# Fitting a minibinder to a polar, loop-rich site

How does a small protein grip a surface with few greasy side chains to bury? This site is mostly loops, rich in arginine, lysine and histidine, with polar groups that water already satisfies. It belongs to a dinitrogenase iron-molybdenum cofactor biosynthesis domain-containing protein from Methylotuvimicrobium alcaliphilum.

Target sequence: MTMKIAVASQNRKEVTGHTGRCRKFWIYRVEHESVTGKEILELTKEQSFHETSRLEPTPLDDINVLICGGIGDGLARRLAEKNIKVLVTKMIEPDLAIEAFLKGTLKTEPIEHHEHKH

Starting binder, 71 residues: GPGGKVSLAAKRRKVRRDIREAKRRLDEAKTKKEKKDYKDAYEELLRYEKNPELIEDSDYDDLSVEVFMND

Predicted complex (target, then binder):
């Protein structure tokens, strides 16, 4: 099985906690449960999720999984509509997050919803 | 840009300006979402102040409170 996994990483060293305006993503190509490629994808400001509608094609449309440190509920739904699985993690290092995902040990956080607490 | 190295001191000064703005917005925030968003941005900016080398030279001109907020 082959897949592409994106990790939001604006500073290219750490997993980014603010996906909507993030413009830099590590793209990991995975074949037979092993990483076979890693490259940086850099979006322009106009290509960010914040600046595009869900109807617009993006360079990230062909990924299978997005790993990030945080994401708004609306963007998470937009990605789910494109069959992209979103995983939120407290892990800091992109390579370690990918390794944990492939091993089935990646700890994830719930995606926050807008709720009233009454 | 070309020849566009940014010193650590310059990065720290810009981050400090953004910290002041984030704190101001947090103090003025009226909704629970705004308070959370500005608090998260403020805390991330504090981390960059302590670790300015994490800021890429190419990202220097685009730093602002807004880039650390989730929609």
């Amino acid at each position: 099985m082959t897949m592409k996994i994106a990790v939001a990483s604006q500073n290219r060293k750490e997993v980014t906690g603010h996906t909507g305006r993030c413009r830099k993503f590590w793209i990991y190509r995975v074949e037979h449960e092993s990483v076979t490629g890693k490259e940086i994808l850099e979006l322009t400001k106009e290509q960010s999720f914040h600046e595009t509608s869900r109807l617009e094609p993006t360079p990230l449309d062909d990924i299978n999984v997005l790993i990030c440190g945080g994401i708004g509920d609306g963007l998470a739904r937009r990605l789910a509509e494109k069959n992209i699985k979103v995983l939120v993690t407290k892990m800091i290092e992109p390579d370690l997050a990918i390794e944990a995902f492939l091993k089935g040990t990646l700890k994830t956080e719930p995606i926050e919803h807008h709720e009233h607490k009454h | 840009g070309p020849g566009g190295k940014v010193s650590l001191a310059a990065k720290r000064r810009k981050v400090r300006r953004d910290i002041r703005e984030a704190k101001r917005r947090l103090d003025e925030a009226k909704t629970k979402k705004e308070k959370k968003d500005y608090k998260d941005a403020y805390e991330e900016l504090l981390r960059y102040e302590k670790n300015p080398e994490l800021i890429e030279d190419s990202d220097y001109d685009d730093l602002s409170v807004e880039v650390f907020m989730n929609d």

Every structure and binding outcome here is computed, and none is measured. Each mutant carries substitutions in the binder and is compared with the current lead, the best design so far.

## 1. D59Y

Does D59Y strengthen predicted binding? No, it is predicted to become far weaker, and the starting design stays.

D59, in the binder's third helix, hydrogen-bonds to target Q10 and forms a salt bridge with target K24. The mutant has no reliable pose. Tyrosine is bulky and neutral, so it probably cannot replace a compact carboxylate serving both partners.

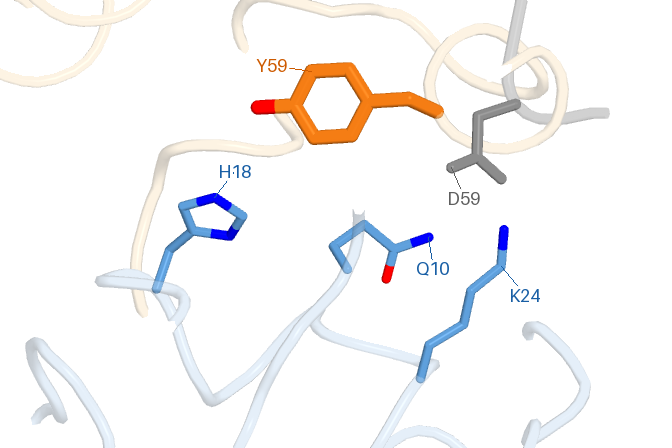
D59Y overlaid on the earlier pose near target Q10, H18 and K24, with the old side chain gray, the new one orange and target residues blue. The close-ups each come from a single predicted structure, whose polar contacts are dashed; the text follows the consensus of the predictions, so the two can differ.

## 2. K33A, E53I, E56Q and E66D

Is this mutant a predicted upgrade or downgrade? A large downgrade, so it is dropped.

In the current lead, binder K33 rests against target H114, E53 grazes target K13, E56 forms salt bridges with target R12 and K24, and the backbone of E66 bonds to target R21. The mutant cannot be placed with confidence. Neutralizing E56 is a plausible cause, but four simultaneous substitutions leave that open.

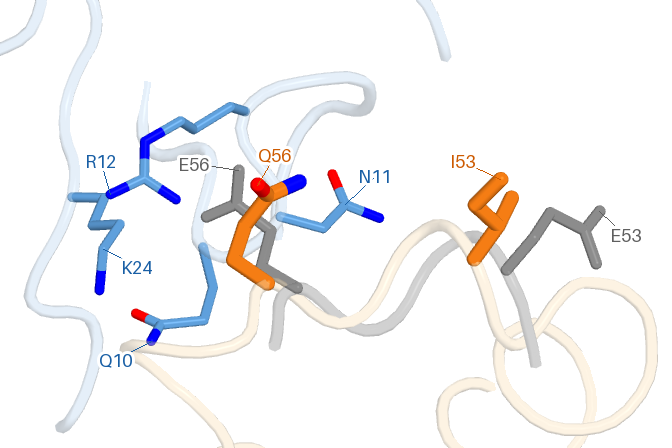
E56Q and E53I with target Q10, N11, R12 and K24.

## 3. V67S and M69F

How would modelled binding shift with V67S and M69F? It would probably strengthen, and this mutant becomes the current lead.

Both lie in the binder's tail loop. Position 67 keeps its backbone hydrogen bond to target H18. Where M69 only brushed target H18 and R21, F69 lies against R21. Aromatic rings pair well with arginine, which may help, though neither substitution is tested alone.

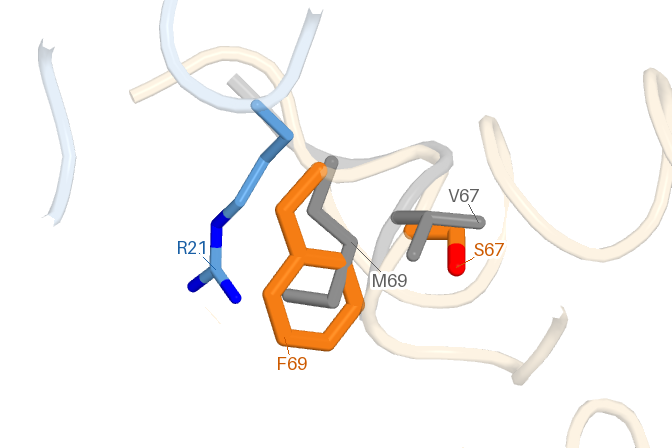
V67S and M69F with target R21.

## 4. D37K and S58R

Is predicted binding gained or reduced with D37K and S58R? Greatly reduced, and the pair is set aside.

Binder D37, in the second helix, has no lasting target contact, while S58, in the third, just reaches target K24. No dependable pose emerges for the mutant. Both substitutions add positive charge, which might disfavor a basic site, but this pair cannot apportion blame.

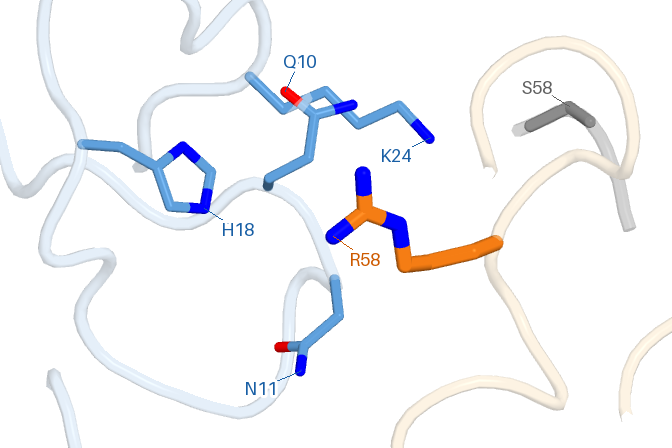
S58R overlaid on the earlier pose, with target Q10, N11, H18 and K24.

## 5. S58R

Hypothetically, would S58R alone make binding worse or better? Much worse, by prediction, so the current lead stands.

R58 leans on target Q10, and binder K32 and K33 pick up target E115 and H114, respectively. However, binder Y48 loses its hydrogen bond to target N11, and L54 and E56 stop packing against target K13 and R12. In this setting, the long arginine appears to unsettle the neighboring contacts.

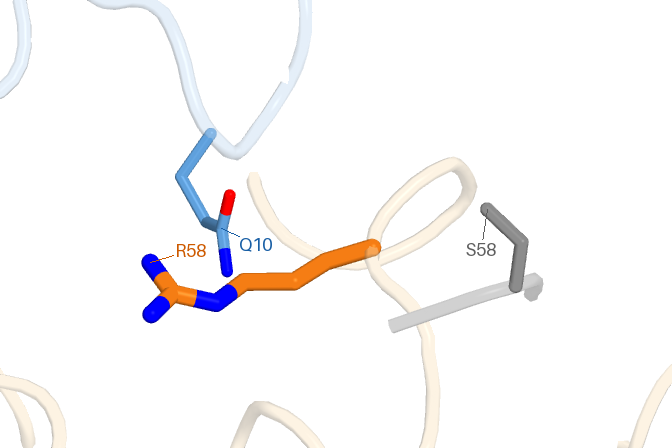
S58R near target Q10, with the old binder overlaid on the new pose.

## 6. E28K and K32D

Do E28K and K32D strengthen predicted binding? No, it gets weaker, and neither is kept.

Binder position 28, in the first helix, stays clear of the target, while position 32, in the second, loses a glancing touch with target H116. Binder F69 also comes off target R21. These contacts do not show how the charge reversals cause the decline.

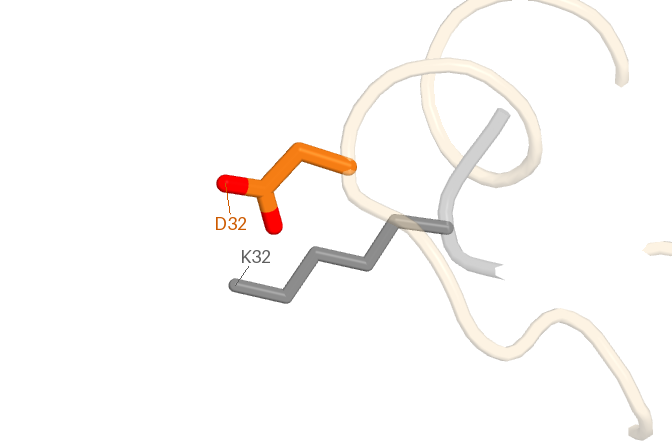
K32D, with no target residue close enough to draw.

## 7. D37K

Is D37K alone a predicted upgrade or downgrade? An upgrade, and it joins the current lead.

Neither side chain holds a target contact, so the effect seems indirect. Binder E44, further along the same helix, now hydrogen-bonds to target H18 and the backbone of target G17. Meanwhile, binder S67 loses its bond to H18, and F69 stops packing on target R21. The gain points to S58R as the liability in mutant 4.

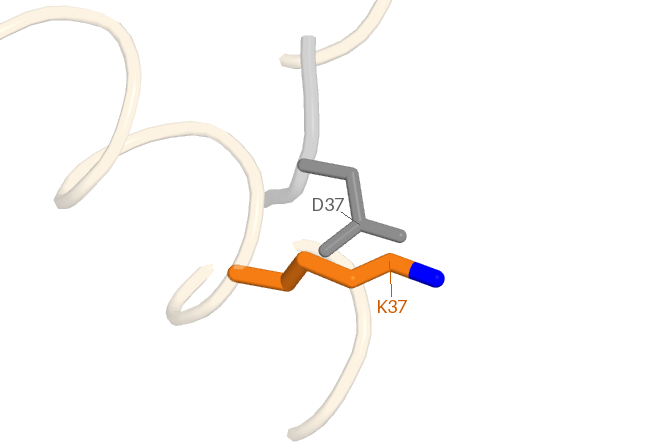
D37K, with no target residue near enough to show.

## 8. S58R and D61N

How would modelled binding shift with S58R and D61N? It would likely weaken sharply, leaving the current lead in place.

Binder S58 skims target K24, and D61, in the same helix, has no stable partner on the target. The mutant's pose is uncertain. Adding a positive charge and removing a negative one may make this helix a poorer match for the basic surface.

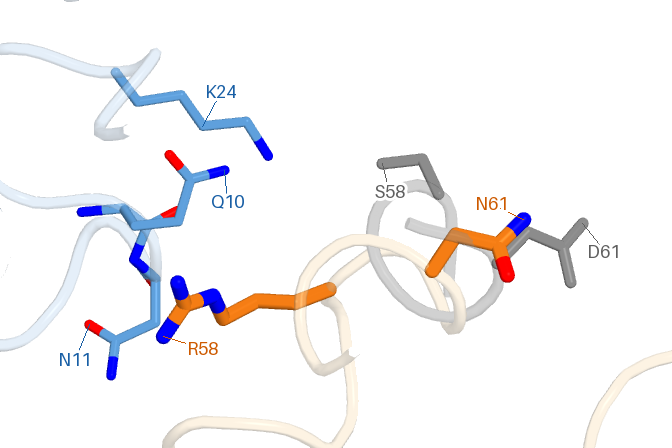
S58R and D61N overlaid on the earlier pose, with target Q10, N11 and K24.

## 9. K33P and F68M

Is predicted binding gained or reduced with K33P and F68M? Heavily reduced, so both are discarded.

Binder position 33, without a firm contact beforehand, now grazes target E112 and H113. M68 packs against target H18, as F68 did. Binder D59 gains a salt bridge to target R23, but E44 stops packing on H18, and R47 and E66 lose hydrogen bonds to target V15 and R21. Proline could distort the second helix, or methionine could be a poor substitute for a flat ring.

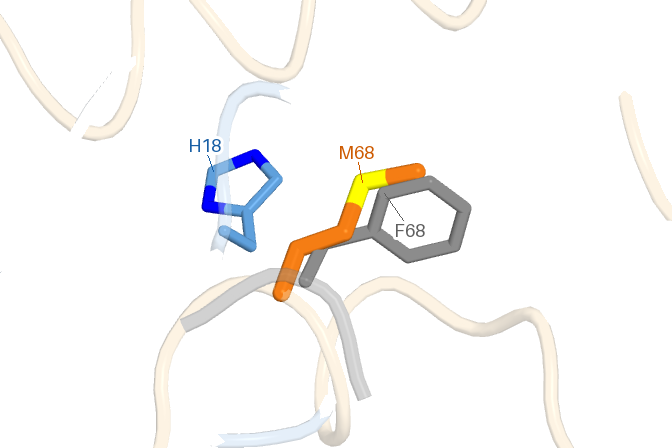
F68M with target H18.

## 10. E66L and N70M

Hypothetically, would E66L and N70M make binding worse or better? Far worse in the prediction, and the current lead is unchanged.

Binder N70 hydrogen-bonds to the backbone of target G17 and T19, which methionine's side chain cannot do. The pose shifts: L66 loses its backbone bond to target R21, and M70 makes one instead. Binder F68 and F69 find new packing, but D62 loses its salt bridge to target R23. Hydrophobic contact seems poor compensation for these polar links.

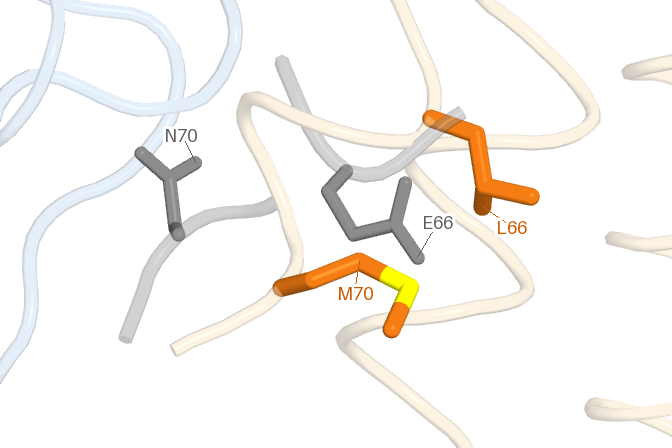
N70M and E66L, with the old binder overlaid on the new pose and no target residue close enough to draw.

## 11. A10E, K33R, E53D and S58R

Does this set strengthen predicted binding? Yes, and all four substitutions enter the current lead.

Binder R33 settles against target H114, and R58 forms a salt bridge with target E42, despite the like charges of target R12 and K24 nearby. Binder L54 adds packing on target E14, while E10 and D53 make no lasting contact. Arginine at 58 may be tolerable when it reaches an acidic partner, but no single substitution can claim the gain.

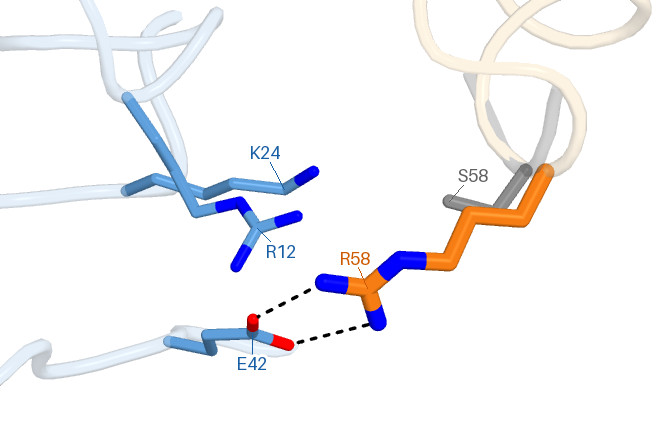
S58R with target R12, K24 and E42.

## 12. R33K and D71S

Is this pair a predicted upgrade or downgrade? A downgrade, so R33 and D71 stay.

K33 gives up target H114 and only brushes target D73. At the binder's tip, S71 loses aspartate's salt bridge to target R21 and merely grazes target H50 and G72. Binder F69 also loses its backbone bond to R21, and L54 leaves target E14. The missing charge may loosen the tail, though R33K could contribute.

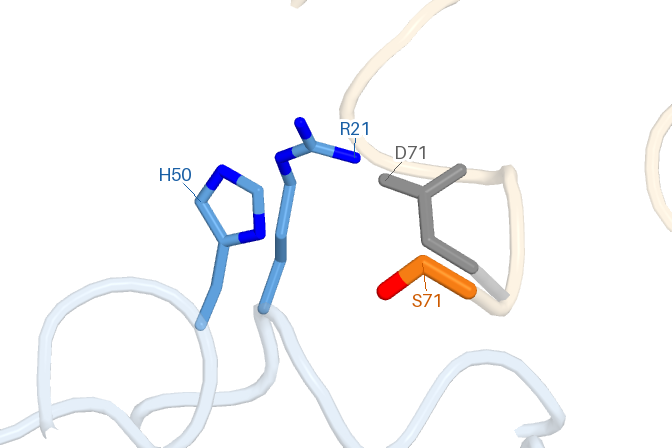
D71S with target R21 and H50.

## 13. R33K, L54A, D61N and S67D

How would modelled binding shift with these four? It would likely fall steeply, and none is retained.

Binder L54, in a loop, lies across target N11, K13 and E14, whereas the small alanine reaches only N11. K33 lets go of target H114, and N61 remains out of contact. D67 gains a salt bridge to target R21, but binder D59 and F69 lose hydrogen bonds to target Q10 and R21. The new ion pair apparently cannot offset the scattered losses.

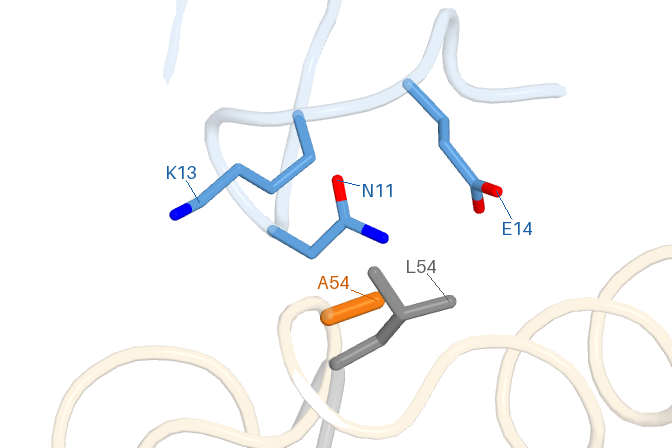
L54A with target N11, K13 and E14.

## 14. F68R

Is predicted binding gained or reduced with F68R? Sharply reduced, so phenylalanine stays.

Binder F68 packs against target H18, and the mutant has no trustworthy pose. Arginine likely suffers both from losing the ring and from bringing positive charge to a region that includes target R21.

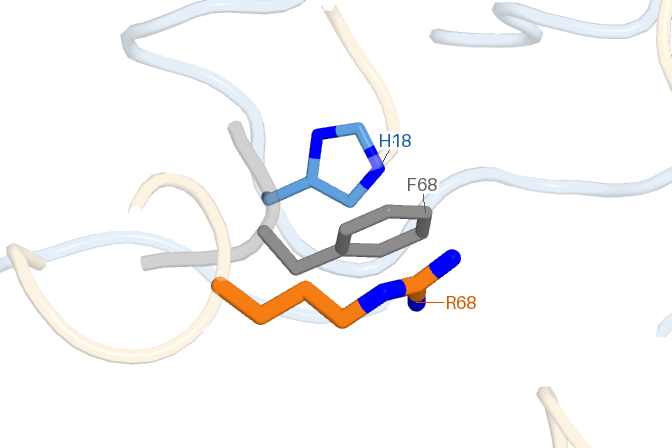
F68R with target H18.

## 15. E44M and Y48N

Hypothetically, would E44M and Y48N make binding worse or better? Much worse, as modelled, and the pair is rejected.

On the binder's second helix, E44 hydrogen-bonds to target G17 and H18, while Y48 both bonds to and packs on target N11. The mutant yields no convincing pose. Methionine lacks the carboxylate and asparagine lacks tyrosine's reach, so either loss could be responsible.

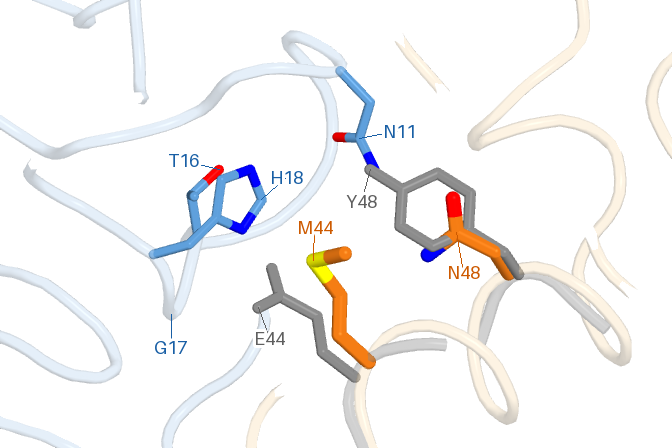
E44M and Y48N overlaid on the earlier pose, with target N11, T16, G17 and H18.

## 16. K32G, R33T, E56Q and F69Y

Does this set strengthen predicted binding? No, it is far weaker, and the current lead holds.

Binder K32 has no regular target contact, but R33 rests on target H114, E56 pairs with target R12 and K24, and F69's backbone bonds to target R21. The mutant's placement is unresolved. E56Q is again a suspect, although glycine and threonine may also destabilize the second helix.

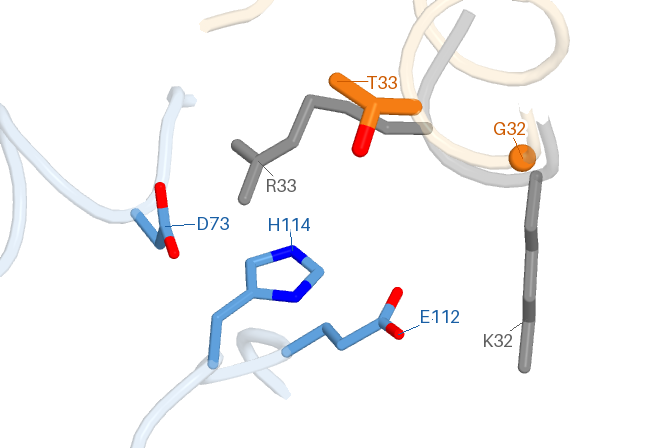
R33T and K32G overlaid on the earlier pose, with target D73, E112 and H114.

## What this target wants

The best design is mutant 11, which carries A10E, K33R, D37K, E53D, S58R, V67S and M69F. It has a confidently modelled interface and is predicted to bind far better than the start.

Final sequence: GPGGKVSLAEKRRKVRRDIREAKRRLDEAKTKREKKKYKDAYEELLRYEKNPDLIEDRDYDDLSVESFFND

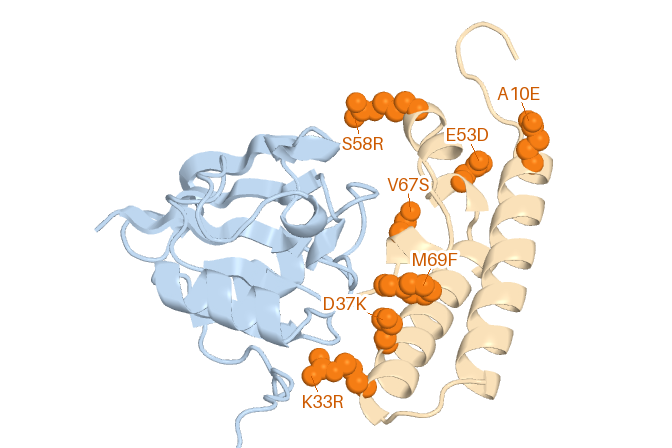
The final complex, with the target pale blue, the binder pale orange and side chains that differ from the start as orange spheres.

The predictions favor acids facing the target's basic residues: binder E56 at R12 and K24, D59 at K24, D62 at R23, and D71 at R21. They favor polar side chains along the target's loops, with binder E44 at G17 and H18, R47 at E14 and V15, Y48 at N11, and N70 at the G17 and T19 backbone. Packing comes from binder L54 across target N11, K13 and E14, F68 on target H18, and R33 on target H114. The binder's backbone at 66 and 69 holds target R21.

Single substitutions argue most clearly against tyrosine at binder position 59 and arginine at 68. Combined ones also discourage neutralizing E56, shrinking L54, or making E44 or N70 hydrophobic. Added positive charge depends on context: lysine at 37 helps without a steady contact, while arginine at 58 is favored only in the combination where it reaches target E42.